# Designing a minibinder against the sheet face of a Calidithermus HMA domain

The site on this HMA domain-containing protein from Calidithermus poses a problem of mixed chemistry. Aliphatic and aromatic side chains lie among polar and charged ones on a β-sheet and its loops, so a binder must cover greasy surface while accommodating groups that are comfortable in water. The starting design, an 88-residue minibinder, meets the site with its second and third helices.

Target sequence: MSALSRIKRIIVTLSGPNLKAAQLERLRAELEALPGVIGAFISAQTEMAHVVFDSERIKWAQIQKRLEEAGLEVKTLGLGGEHLDPLRAQGA

Starting binder sequence: MSKREIYREYLEEELKELEKRLEIIKKNGDKKDKEIKKFFRRLDFLKEMLEDIKSGNYISFFDNLELEMEELAEDLDQFVLKELKKNQ

Structure prediction before any mutation:
Amino acid sequence: MSALSRIKRIIVTLSGPNLKAAQLERLRAELEALPGVIGAFISAQTEMAHVVFDSERIKWAQIQKRLEEAGLEVKTLGLGGEHLDPLRAQGA
Amino acid sequence: MSKREIYREYLEEELKELEKRLEIIKKNGDKKDKEIKKFFRRLDFLKEMLEDIKSGNYISFFDNLELEMEELAEDLDQFVLKELKKNQ
Repeated sequence: MSALSRIKRIIVTLSGPNLKAAQLERLRAELEALPGVIGAFISAQTEMAHVVFDSERIKWAQIQKRLEEAGLEVKTLGLGGEHLDPLRAQGA
Repeated sequence: MSKREIYREYLEEELKELEKRLEIIKKNGDKKDKEIKKFFRRLDFLKEMLEDIKSGNYISFFDNLELEMEELAEDLDQFVLKELKKNQ
């Protein structure tokens, strides 16, 4: 097990017809209830979500699936919140 | 003032500094860049996260928010470096 990071954080953009604040708050709470999810924040205004999770307990694909099951399309920013960088231990 | 309030004020000042940097980048850009709009949207998202922490909706920790602000600052640095290379 690498000591670099089990904890990952990711920001994604969301789209879809179900970006109502009340529904997103329920979804946020459901995400935080998942074993391995440490914290979640979802914004209807900016259409973004931030999720912090333990990658040994839950995979991003599982979290993304829950967002998609709620009717949301999920796209990674491409520069958001990855804790693990294989080059960090060598170049940082 | 509690340690949380001090740290919150620190993060608020950091967000203000990031916004000032983005405004300068916007003024110095010669176009309505999609990247600049994405940076402003990301900044607004970080502001919302900070407000969520203040309101007691326990979703994000200050440490994780600070890391996201550091990521934005670094991405802004890289964006500026790319723009300087284009102008050579």

All structures and outcomes here are computed, and none has been confirmed by experiment. Each candidate is made from the baseline, the best design so far, and compared with it.

## The middle of the sheet and target Arg9

The first candidate changes Glu68 to Met and Asp75 to Gly in helix 3, and is predicted to hold the target more loosely than the baseline. Binder Glu68 forms a salt bridge with target Arg9 and a hydrogen bond with target His50, while Asp75 only grazes target Leu79. Methionine cannot replace the carboxylate, and glycine tends to destabilize helices, so either edit could contribute. The candidate's pose is too uncertain to read.

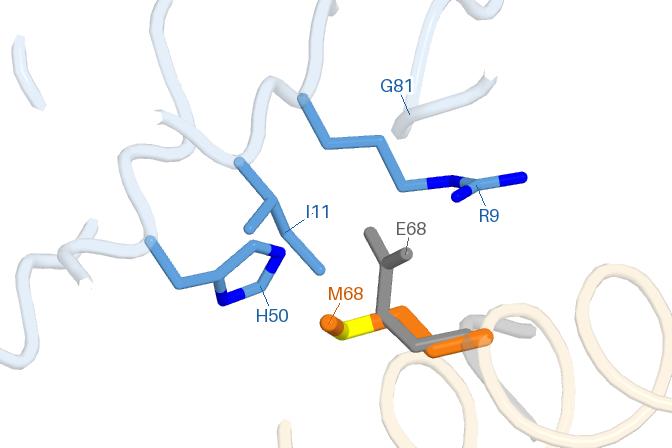
Glu68 to Met, laid onto the earlier pose, with the old side chain gray, the new one orange and target Arg9, Ile11, His50 and Gly81 blue. These views use one predicted model apiece and draw its polar contacts as dashes; the text goes by what most predictions agree on, which may be fewer bonds.

Changing Phe45 to His in helix 2 leaves modelled affinity lower than before. The phenyl ring sits at the centre of the site, against target Ile11, Phe41, Ser43, Thr46, Met48, Ala49 and His50. No reliable pose emerges with histidine, whose smaller, more polar ring probably fills this space less well.

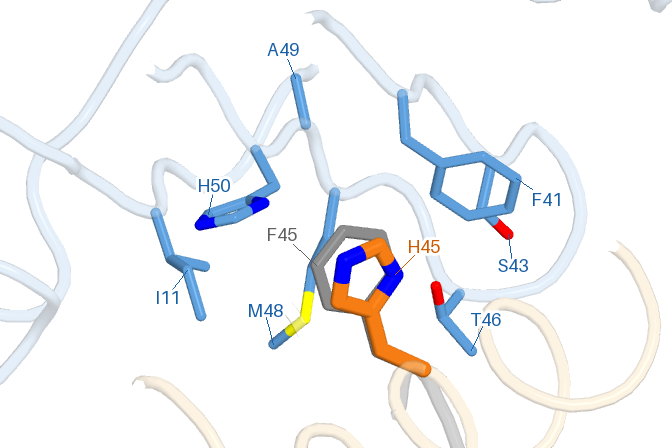
Phe45 to His, laid onto the earlier pose, among target Ile11, Phe41, Met48 and His50.

With Ile59 to Glu and Leu67 to Lys in helix 3, the predicted complex weakens. Binder Ile59 has no consistent partner on the target, whereas Leu67 rests against target Arg9. Lysine might repel that arginine, and glutamate might disturb the binder's own packing, but there is no dependable pose to check either idea against.

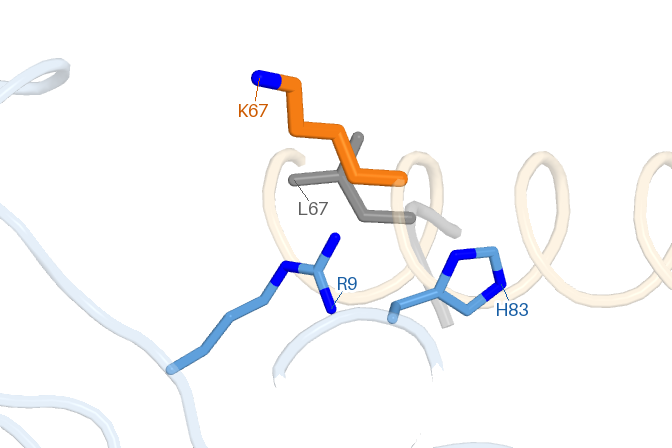
Leu67 to Lys, with target Arg9 and His83.

Pairing Phe45 to Ile with Glu68 to Gln reduces computed engagement of the target. One edit removes the broad central ring, and the other neutralizes a partner of target Arg9. The binder cannot be placed with confidence, and the two effects are not separable here.

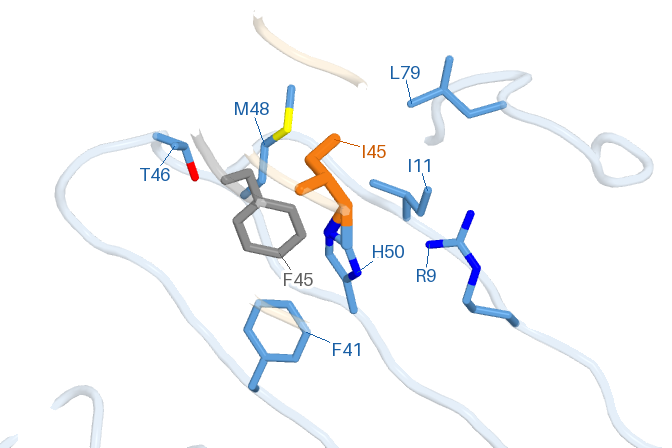
Phe45 to Ile, with target Ile11, Phe41, Met48 and His50.

## The polar edges

After Glu71 to Asp in helix 3, the binder is expected to grip more tightly. The shorter acid keeps the salt bridge to target Arg9 and adds one to target Arg88, which suggests that the same charge is now better placed. Asp71 joins the baseline.

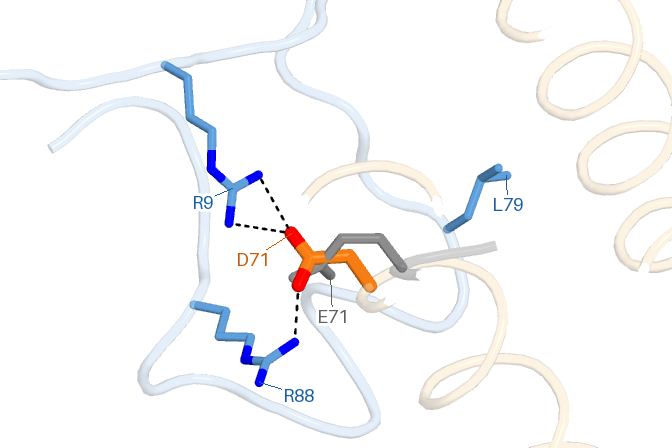
Glu71 to Asp, with target Arg9, Leu79 and Arg88.

The model suggests that Glu48 to Lys, in helix 2, leaves affinity far lower. The glutamate hydrogen-bonds to target Ser43 and Thr46 and lies against target Phe41 and Gln45. Lysine cannot accept hydrogen bonds from those hydroxyls, a plausible cause, although its own placement is uncertain.

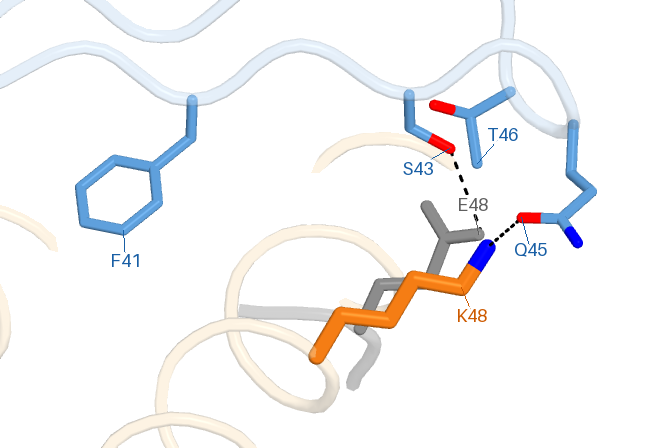
Glu48 to Lys, with target Phe41, Ser43, Gln45 and Thr46.

## The target's Leu77 loop and Arg9 strand

Owing to Arg42 to Gln in helix 2 and Leu67 to Phe in helix 3, the modelled complex weakens. Glutamine still touches target Leu77 but loses arginine's contact with target Leu79, while phenylalanine lies against target Arg9 as leucine does. Reduced coverage of the loop may matter, though neither edit is tested alone.

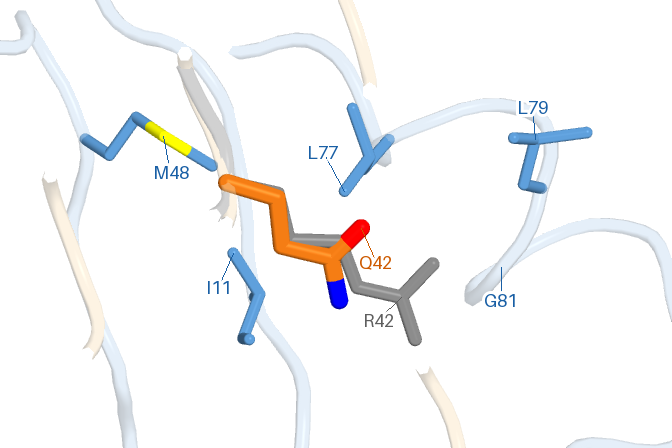
Arg42 to Gln, with target Ile11, Met48, Leu77 and Leu79.

Combining Arg42 to Met with Phe61 to Met greatly improves predicted engagement. Binder Met42 keeps the contacts with target Leu77 and Leu79 and also reaches target Ile11 and Met48, while binder Lys38 settles against Leu77. A flexible, uncharged chain seems well suited to this hydrophobic patch. Position 61, in helix 3, has no steady target contact before or after, but could act through the binder's fold. Both edits are carried forward.

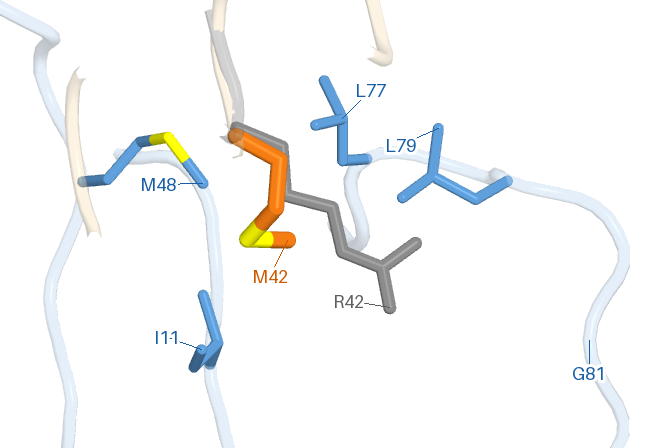
Arg42 to Met, with target Ile11, Met48, Leu77 and Leu79.

After Met42 to Glu and Glu68 to Ser, the binder is predicted to hold on far more loosely. Glu42 loses target Ile11 and Leu77 and brings a charge into greasy surroundings. Ser68 still hydrogen-bonds to target His50, but gives up the packing and the salt bridge to target Arg9. Binder Lys38 and Phe39 also lose their packing against the target's leucines, so both edits may be costly.

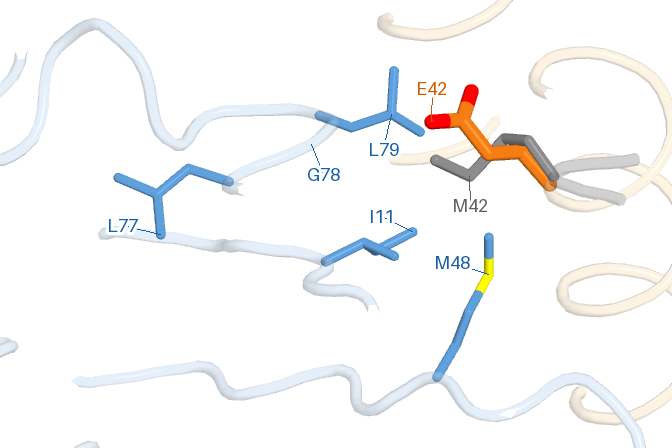
Met42 to Glu, with target Ile11, Met48, Leu77 and Leu79.

Glu68 to Gln on its own leaves computed affinity far below the baseline. Glutamine remains against target Ile11 but loses target Arg9 and His50. Binder Asp71 also loses its bridge to Arg9, and Asp75 leaves target Leu79. Since the amide is nearly the same size as the acid, the negative charge is probably what this position needs.

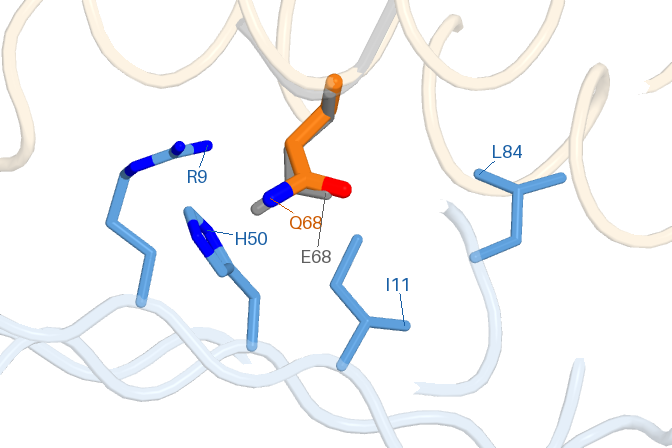
Glu68 to Gln, with target Arg9, Ile11, His50 and Leu84.

With Phe39 to Leu in helix 2 and Leu67 to Met in helix 3, the predicted complex weakens sharply. In the baseline, these positions touch target Leu79 and Arg9, respectively. Both replacements stay hydrophobic and no trustworthy pose results, so the contacts do not explain a loss this large.

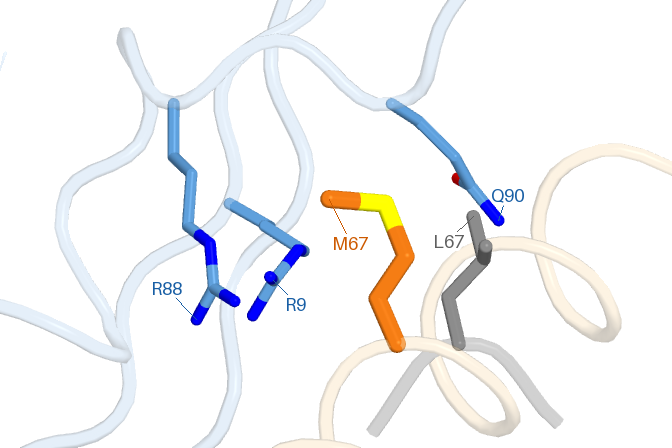
Leu67 to Met, with target Arg9, Arg88 and Gln90.

## The sheet around target Phe41 and Val52

Met49 to Leu in helix 2, together with Asn64 to Tyr in helix 3, improves modelled engagement. Leu49 keeps methionine's contacts with target Phe41 and His50. Tyr64 spans target Ile7 and Val52, where asparagine reaches only Val52, and binder Asp52 gains a salt bridge to target Arg28. The larger ring plausibly buries more nonpolar surface, but the gain belongs to the pair, and both edits enter the baseline.

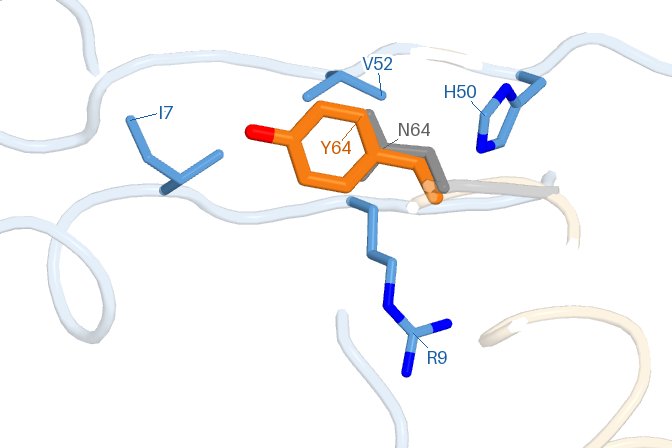
Asn64 to Tyr, with target Ile7, Arg9, His50 and Val52.

## The target's Thr46 and Leu77 loops

After Arg41 to Leu in helix 2, the expected hold on the target is looser. Leucine preserves the packing against target Thr46 and Met48 but cannot make arginine's hydrogen bond to the Thr46 backbone. The bridge from binder Asp52 to target Arg28 also disappears. Packing alone appears to be an incomplete substitute here.

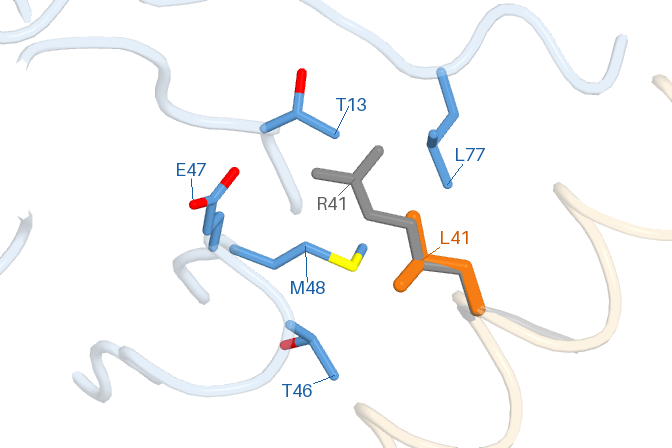
Arg41 to Leu, with target Thr46, Glu47 and Met48.

The model puts affinity lower after Lys27 to Glu and Met42 to Leu. Leu42 touches target Ile11 and Leu77 but no longer Met48 or Leu79, and binder Asp52 again loses target Arg28. The branched chain may lack methionine's reach. Position 27, in helix 1, makes no lasting target contact, though its charge reversal could still contribute.

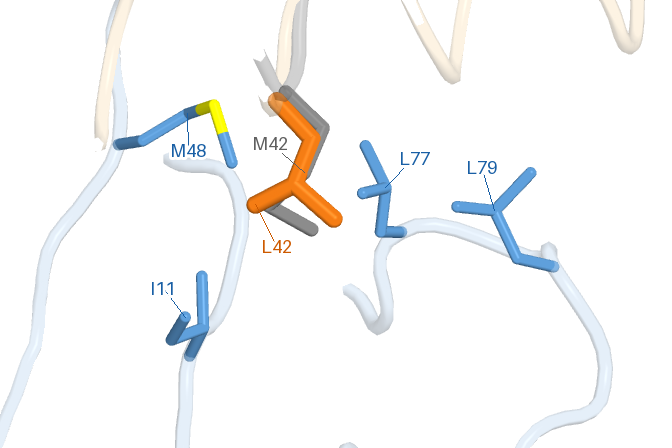
Met42 to Leu, with target Ile11, Met48, Leu77 and Leu79.

When Lys38 to Leu accompanies Met42 to Leu, both in helix 2, the computed complex weakens greatly. Leu38 still lies against target Leu77 and Leu79 but lacks lysine's hydrogen bond to the Leu77 backbone, and Leu42 reaches only target Met48 and Leu77. The binder shifts, bringing its Tyr58 onto target Phe41 and losing contacts with target Arg28, Gln45 and His83. The two original side chains may help hold the helix in register.

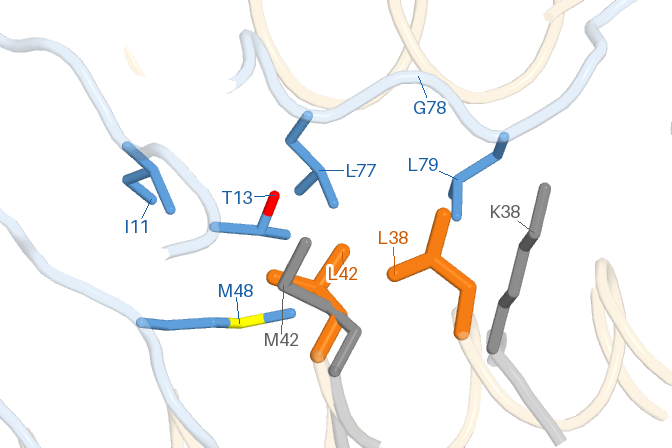
Met42 to Leu and Lys38 to Leu, with target Ile11, Met48, Leu77 and Leu79.

Lys38 to Leu with Glu68 to Ala greatly reduces predicted engagement. Leu38 retains only target Leu79, and Ala68 merely brushes target Ile11 and Leu84, with no bond to Arg9 or His50. New packing, of binder Tyr64 against target Arg9 and of binder Asp71 and Leu72 against target Leu84, apparently fails to compensate. Losing the acid could suffice to explain the result, so the share due to position 38 is unclear.

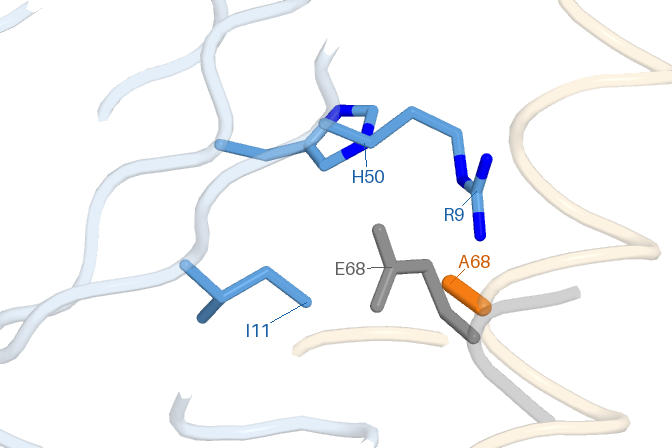
Glu68 to Ala, with target Arg9, Ile11 and His50.

## The whole interface

The best design carries Arg42 to Met, Met49 to Leu, Phe61 to Met, Asn64 to Tyr and Glu71 to Asp. It is predicted to bind far better than the start, with a confidently modelled interface.

Final binder sequence: MSKREIYREYLEEELKELEKRLEIIKKNGDKKDKEIKKFFRMLDFLKELLEDIKSGNYISMFDYLELEMEDLAEDLDQFVLKELKKNQ

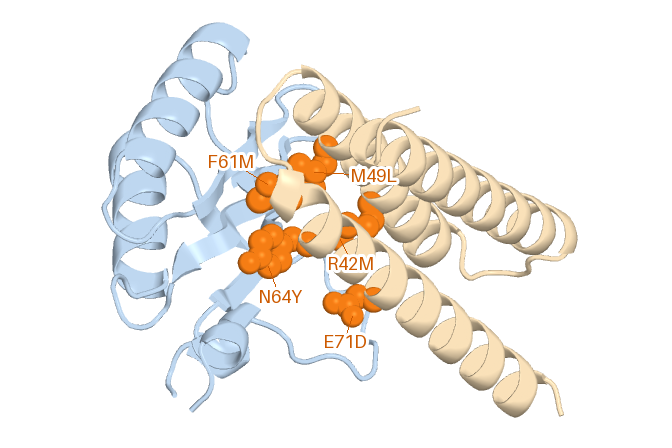
The final complex, with the target pale blue, the binder pale orange and the side chains that differ from the start as orange spheres.

The predictions favor a hydrophobic centre built on binder Phe45, with Met42 spanning target Ile11, Met48, Leu77 and Leu79. Binder Leu49 extends this cover over target Phe41 and His50, and Tyr64 and Met61 both meet target Val52 in the final model. Binder Phe39 and Leu67 are worth keeping, although the evidence for all these positions except 45 comes from paired edits.

Around the centre, the predictions favor specific polar partners. Binder Glu68 pairs with target Arg9 and His50, and Glu48 with target Ser43 and Thr46. A short acid at binder position 71 also serves Arg9, though its bridge to target Arg88 is absent from the final model. Binder Arg41 and Lys38 supply long hydrogen-bond donors that reach the target's loop backbones.

The changes to avoid are neutralizing binder position 68, reversing the charge at 48, putting a smaller or more polar side chain at 45 and, less certainly, at 42, and trading the backbone-binding donors for purely hydrophobic residues.